Variants of a nanobody against a Deinococcus alkaline shock protein-related protein

The target was an alkaline shock protein-related protein from Deinococcus: MATPEVDISKSVLLDIAATTLEGIEGTEIAAAPLKMGEVIRNQPGSRRPRALRVTREGQDVTVDLGLNVDYGRNLLAVSQQAQRAVRENIELMTGLKVRAVNVAVQGVCLPRGQAS

The starting nanobody, numbered sequentially along its chain, was: EVQLVESGGGVVQPGGSLRLSCAASGFTRRFYVMEWVRQAPGKGPEWVSSIALLNGKTLYADSVKGRFTISRDNSKNTLYLQMNSLRPEDTALYYCARGYGLFGSYSGLKSDYSSQGTLVTVSS

Modelled complex:
């Protein structure tokens, strides 16, 4: 009988992580941070890639992500929720081992409750 | 669009069994989970069990481990919850939903596309 292994690409791992993070209210994936020396000018509607990266070394996965978090939330608790949820979903859905989920809080969003 | 329709609720004596079904249609993404959630009268929602669409991995709330079994028939797009050794505290409205993580809404993750629910009453 053929081996029932799942052959997991990085894009699938990124999709699992991104979908998991959609389930955490009060957060969003941040834009990737600028490199040292870059000038932040005239970037309305940001075209920068998401602060979400997956690195795979054999059966081991490392996830690096940046979050923007709503004002007033416990930043540590939210970051730990993201770490736990992303690790759990990747490991349980793929069988791969997650070595780390590295979370940086890159910003705090001021009030999101305004209509429109 | 995603639609979830559940069935199989009813009245059963303590120690009895029931099997719930949730027919799903409109599913196009496999990175979500399916979950069973229950809500007892006057209480908030309680996550019961989840199954990953990608690989079929399952998890259970401690309150139901060993008694309930979640399963999925991929060919029929149908989710099941086999409930054995039922207790009066299992009395609740049971519904299925699309979730975002295998620990589901219990860990604070949201869910969407909830079914309307089927009542399970466990009483002597």
């Amino acid at each position: 009988m053929a081996t029932p292994e799942v052959d997991i690409s990085k894009s699938v791992l990124l999709d699992i992580a991104a979908t998991t993070l959609e389930g955490i209210e009060g957060t969003e994936i941040a834009a990737a941070p600028l490199k040292m020396g870059e000038v932040i000018r005239n970037q309305p509607g940001s075209r920068r890639p998401r602060a979400l990266r997956v690195t795979r070394e054999g059966q081991d996965v490392t996830v690096d992500l940046g979050l923007n978090v709503d004002y007033g939330r416990n930043l540590l608790a939210v970051s730990q929720q993201a770490q736990r949820a992303v690790r759990e979903n990747i490991e349980l859905m793929t069988g791969l081992k997650v070595r780390a989920v590295n979370v940086a809080v890159q910003g705090v969003c001021l009030p999101r409750g305004q209509a429109s | 669009e995603v639609q979830l329709v559940e069935s199989g609720g009813g009245v059963v004596q303590p120690g009895g069994s029931l099997r719930l079904s949730c027919a799903a249609s409109g599913f196009t993404r496999r990175f979500y989970v399916m979950e069973w959630v229950r809500q007892a009268p006057g209480k908030g929602p309680e996550w019961v069990s989840s199954i990953a669409l990608l690989n079929g991995k399952t998890l259970y709330a401690d309150s139901v481990k060993g008694r309930f079994t979640i399963s999925r028939d991929n060919s029929k797009n149908t989710l099941y919850l086999q409930m054995n050794s039922l207790r009066p505290e299992d009395t609740a409205l049971y519904y299925c939903a699309r979730g975002y993580g295998l620990f589901g809404s219990y860990s604070g993750l949201k869910s969407d596309y909830s079914s309307q629910g089927t009542l399970v009453t466990v009483s002597s």

All structures and effects on binding described here were computed, not measured.

Round 1 made the swap F103R in the starting binder, whose F103 rested against target E88. The predicted effect was negative, and the start remained the current lead. Although arginine can pair with glutamate, R103 found no stable partner, so the ring's packing was apparently lost without compensation.

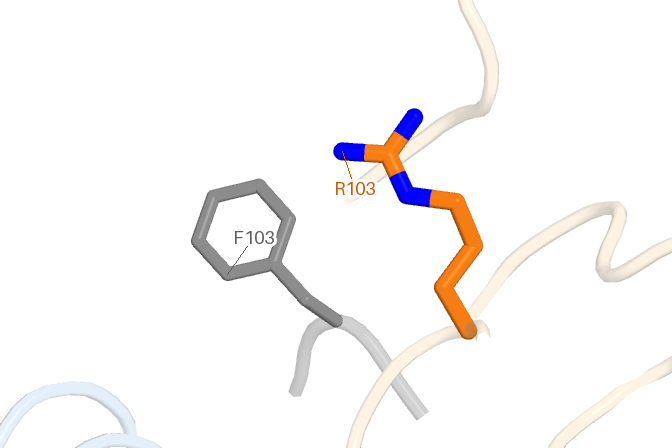
F103R, with the old binder overlaid on the new pose, the old side chain gray and the new orange; target residues, blue in close-ups, are too distant to be drawn. These views use one predicted model apiece and draw its polar contacts as dashes; the text follows the consensus of the predictions, so the two can differ.

Round 2 tested L102P at a leucine that touched target L92 and hydrogen-bonded through its backbone to target N89. The swap was expected to hurt and was dropped. Proline, which has no backbone NH, kept the packing but lost the bond. New links from binder R29 to target E22 and binder Y106 to target N89 seemingly did not offset this.

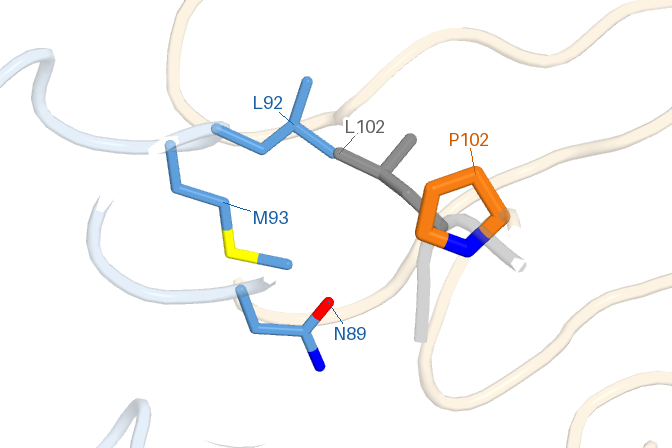
L102P beside target N89, L92 and M93.

In round 3, Y100T replaced a tyrosine that lay across target T19, E22 and G23, its backbone bonded to N89. This was predicted to weaken binding greatly. No reliable pose emerged, perhaps because threonine is too small to cover that helical surface.

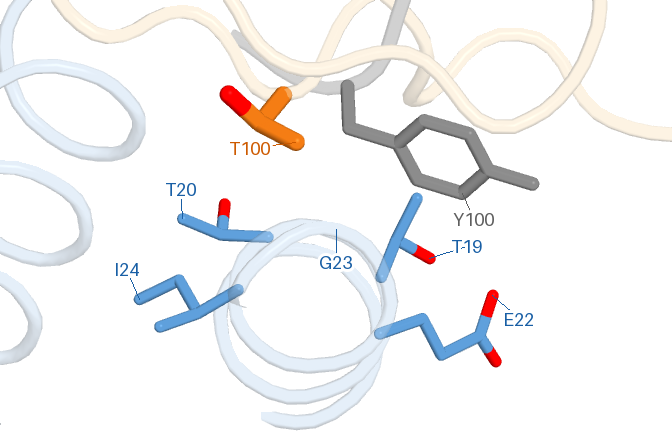
Y100T with target T19, T20, E22, G23 and I24.

Round 4 introduced Y32Q in CDR1, where the tyrosine leaned on target T19. The predicted effect was strongly negative, leaving the current lead unchanged. The binder could not be placed with confidence, suggesting that a flexible polar side chain was a poor substitute for the ring.

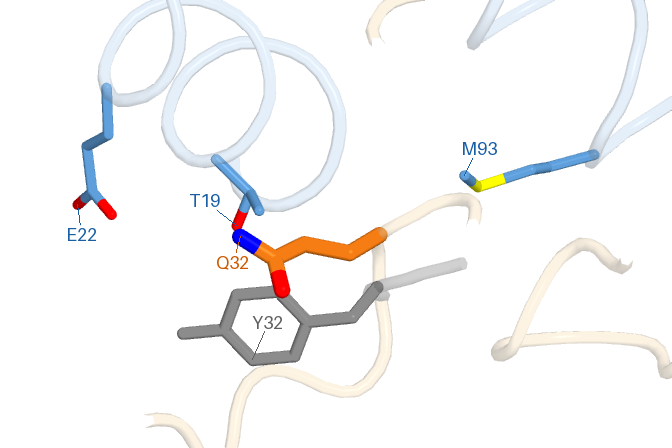
Y32Q near target T19, E22 and M93.

Round 5 made V33W at the next CDR1 position, where valine only grazed target M93. It was expected to help, and the variant became the current lead. W33 hydrogen-bonded to target N89 and packed against L92 and M93, while binder L102 lost touch with L92. The large indole probably suited this helix by offering both a nonpolar face and a hydrogen-bond donor.

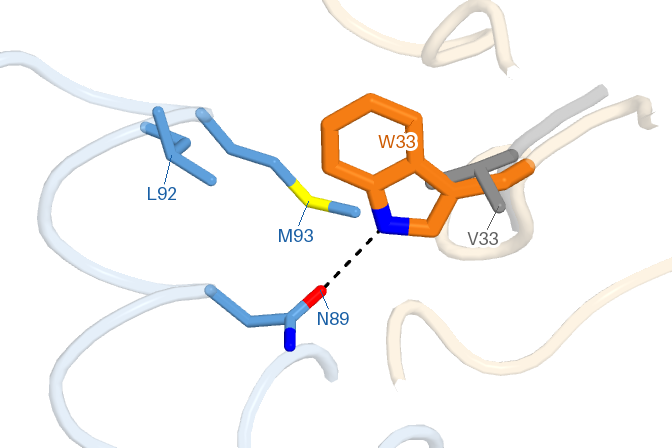
V33W with target N89, L92 and M93.

Round 6 tried Y32L, replacing a tyrosine that now hydrogen-bonded to target E22 besides touching T19. Binding was predicted to weaken sharply, and the swap was discarded. Leucine contacted target I16, T19 and M93, but binder F31 lost its packing on D15, I16 and T19. The branched side chain may have disturbed its neighbor's fit.

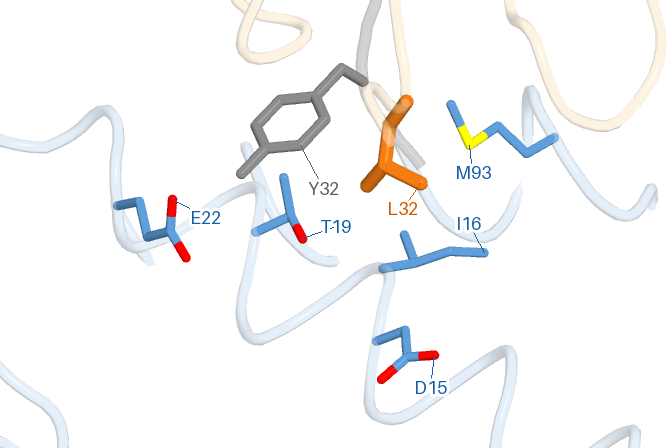
Y32L among target D15, I16, T19, E22 and M93.

Round 7 applied F103R to the current lead, which carried W33 and in which F103 touched target L92. The swap was predicted to strengthen binding and was carried forward. R103 formed a salt bridge with target E88, while binder W33 and L59 gained packing on target N89 and L92, respectively. Only V33W separated this variant from that of round 1, so the tryptophan plausibly favored an arrangement in which the charges could meet.

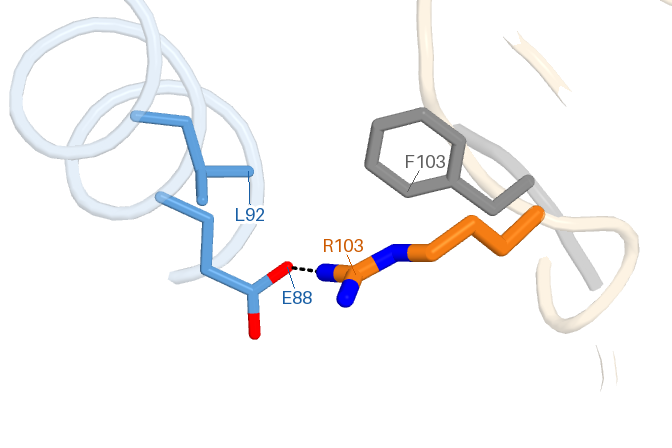
F103R beside target E88 and L92.

Round 8 combined F31L, N55V and Y100F. In CDR1, F31 had covered target D15, I16 and T19; in CDR2, N55 had hydrogen-bonded to the backbone of target L92 and M93; Y100 sat as before. The set was expected to hurt considerably and was rejected. F100 preserved the tyrosine's contacts, but L31 no longer reached I16, nonpolar V55 lost the hydrogen bonds, and the binder's R103 salt bridge disappeared. These losses pointed toward positions 31 and 55, though no swap was isolated.

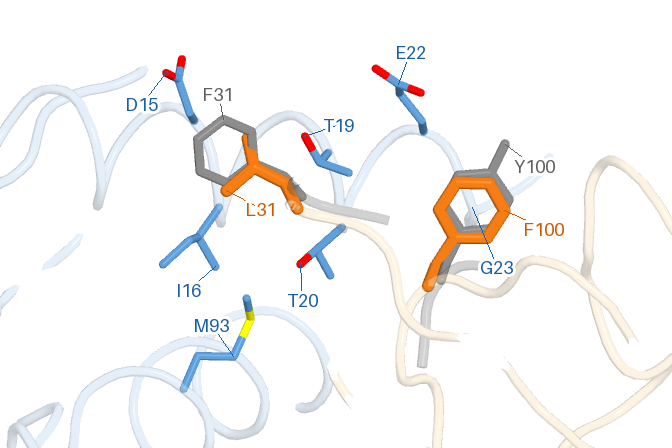
Y100F and F31L with target D15, I16, T19, T20, E22, G23 and M93.

In round 9, Y32L was made with R103 present, the tyrosine still contacting target T19 and E22. The predicted effect was large and negative, so Y32 stayed. Leucine again reached target I16, T19 and M93, but this time binder W33 lost packing on target N89, and binder K57 and L59 on target L92. Leucine thus seemed to gain local contacts at the expense of others.

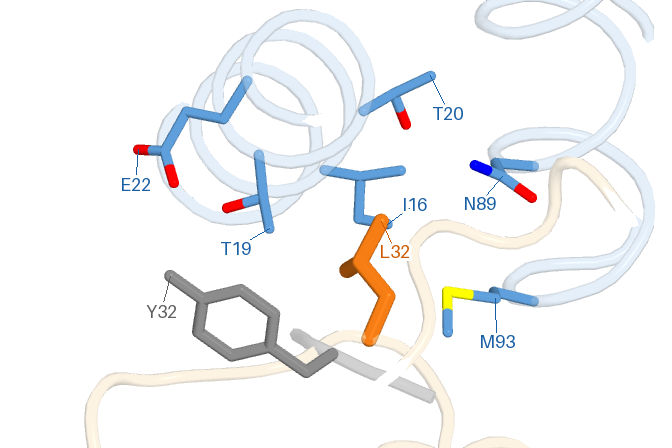
Y32L with target I16, T19, T20, E22, N89 and M93.

Round 10 brought together K57M, G101N and K110D. Binder K57, in CDR2, had touched target L92, G101 had brushed target N89, and K110 had met target G23 and bonded to the backbone of E22. The combination was predicted to weaken binding substantially and was set aside. N101 hydrogen-bonded to target T20 and N89, but M57 scarcely reached L92, D110 had no lasting contact, and the pose shifted. Crowding at the former glycine or an added negative charge near target E22 and E25 could have contributed.

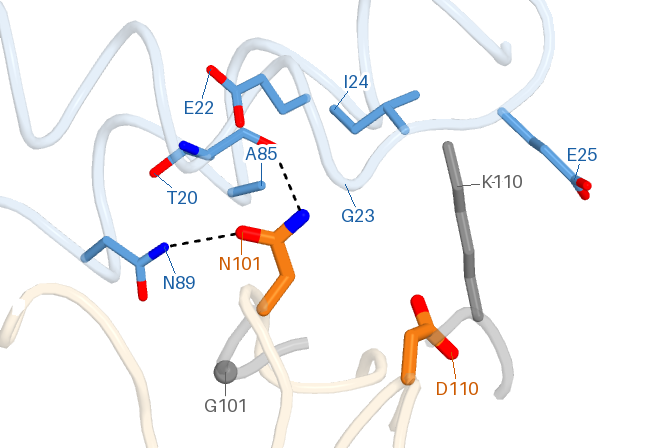
G101N and K110D with target T20, E22, G23, I24, E25, A85 and N89.

Round 11 tested N55M, exchanging the amide that bonded to the backbone of target L92 and M93. It was expected to hurt badly and was not kept. Methionine touched target V6 instead, and binder W33, L54 and K110 each lost an interaction. As with valine, the likely problem was a side chain unable to supply those hydrogen bonds.

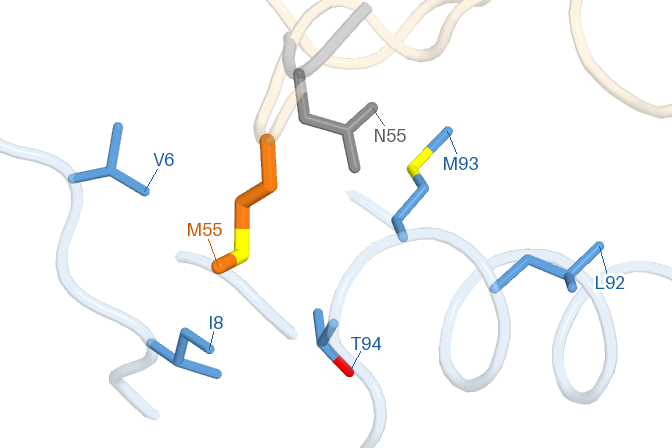
N55M near target V6, I8, L92, M93 and T94.

Round 12 made F31S, Y32D and K57V, where the two rings had lain along the target helix from D15 to E22 and the lysine against target L92. The predicted effect was strongly negative, and the current lead stood. S31 still touched target D15 and I16 and hydrogen-bonded to T19, and V57 retained L92. However, D32 hardly reached T19, the pose moved, and the binder's R103 salt bridge broke. Removing both rings was a plausible cause.

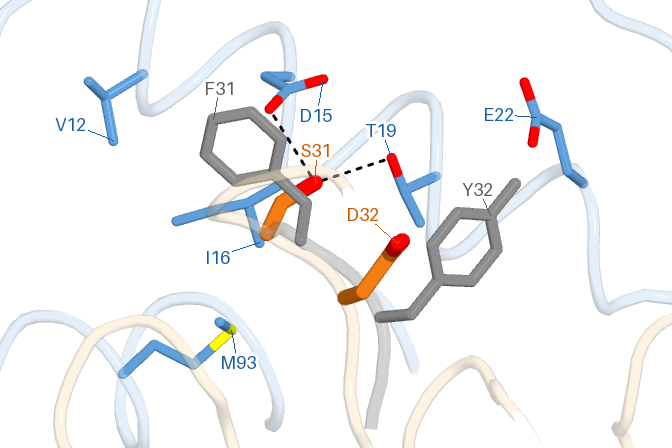
F31S and Y32D with target V12, D15, I16, T19, E22 and M93.

In round 13, Y32R put a positive charge in place of the tyrosine contacting target T19 and E22. Binding was predicted to weaken greatly, and the swap was dropped. No dependable pose was found, suggesting that possible pairing with E22 could not replace the ring's shape.

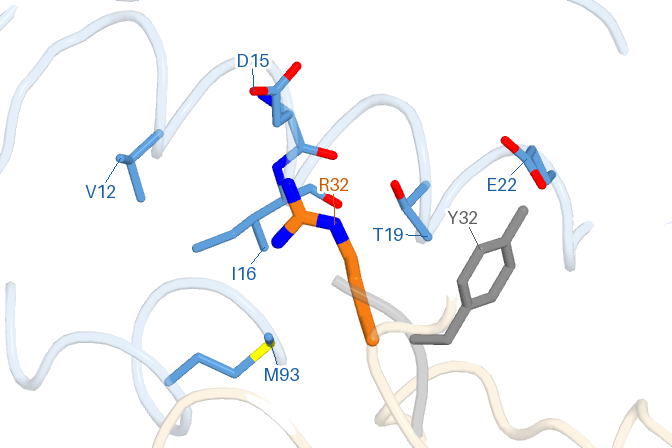
Y32R overlaid on the earlier design's pose, with target V12, D15, I16, T19, E22 and M93.

Round 14 combined R29Y, F31M and Y100L. R29, in CDR1, had formed a salt bridge with target E22, while binder F31 and Y100 covered the same helix. These swaps were expected to hurt severely and were discarded. Y29 made no persistent contact, M31 kept only target D15, and L100 kept target E22 and G23 but lost T19 and N89. Lost charge pairing and lost aromatic packing may both have mattered.

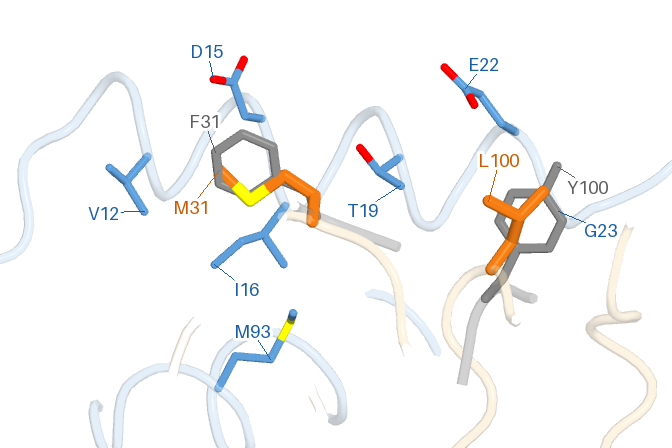
F31M and Y100L with target V12, D15, I16, T19, E22, G23 and M93.

Round 15 introduced K57R, L102P and Y106L. In the current lead, K57 touched target L92, L102 touched target G23, and Y106 hydrogen-bonded to target E88. The predicted effect was positive, and all three swaps were kept. R57 retained L92, P102 packed against E88 and L92, and L106 had no stable contact. Binder G108 gained a backbone hydrogen bond to target Q81, and binder L109 settled against target I24 and A85, although binder Y32, W33 and L54 each lost an interaction. Proline may have cost less than in round 2 because L102 already lacked its backbone bond to N89, but no single swap could be credited.

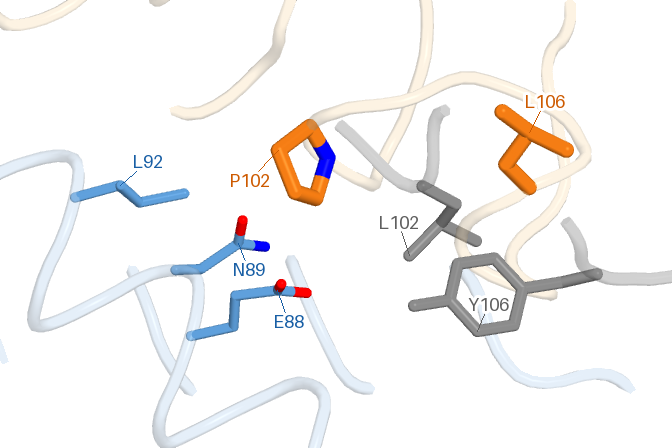
L102P and Y106L, with the old binder overlaid on the new pose, beside target E88, N89 and L92.

Round 16 tested W33T at the tryptophan that bonded to target N89 and covered L92 and M93. The swap was predicted to weaken binding markedly, so W33 stayed. Threonine merely brushed M93, and binder P102 lost contact with target E88. Like the original valine, it was probably too short to span this patch.

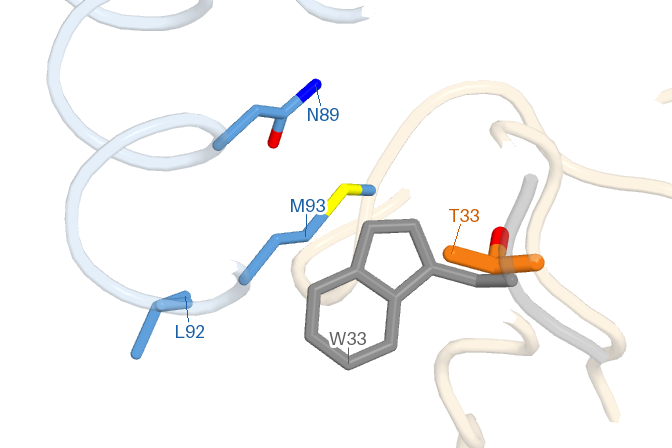
W33T beside target N89, L92 and M93.

The best design came from round 15, carried V33W, K57R, L102P, F103R and Y106L, and was predicted to bind far better than the start: EVQLVESGGGVVQPGGSLRLSCAASGFTRRFYWMEWVRQAPGKGPEWVSSIALLNGRTLYADSVKGRFTISRDNSKNTLYLQMNSLRPEDTALYYCARGYGPRGSLSGLKSDYSSQGTLVTVSS

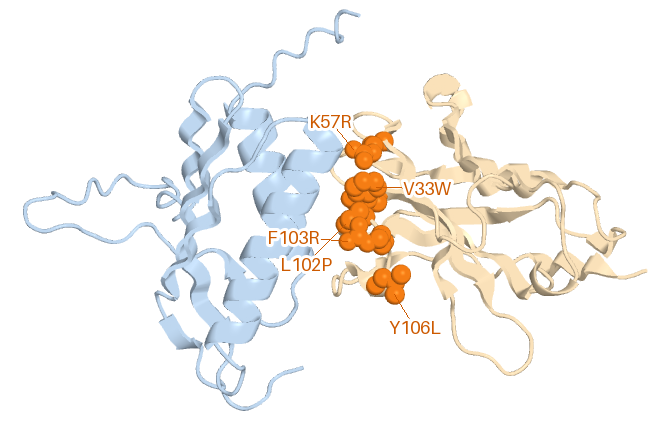
The final complex, with the target pale blue, the binder pale orange and side chains that differ from the start as orange spheres.

Overall, the predictions favored a binder that engaged two helical stretches of the target. Along target D15 to G23, they favored aromatic side chains at binder positions 31, 32 and 100, accompanied by binder R29 opposite target E22 and binder K110 against target G23. Single swaps supported Y32 and Y100, whereas positions 29, 31 and 110 changed only in combinations. The ring of Y32 appeared to matter more than its bond to E22, which the best design lacked.

Along target E88 to M93, the predictions favored tryptophan at binder position 33, a hydrogen-bonding asparagine at 55 and, once W33 was present, arginine at 103 to pair with E88. Binder R57, P102 and L106 were favored as a group. The changes to avoid were nonaromatic residues at 32, small ones at 33 or 100, and nonpolar ones at 55, along with swaps that added local contacts while disrupting the surrounding interface.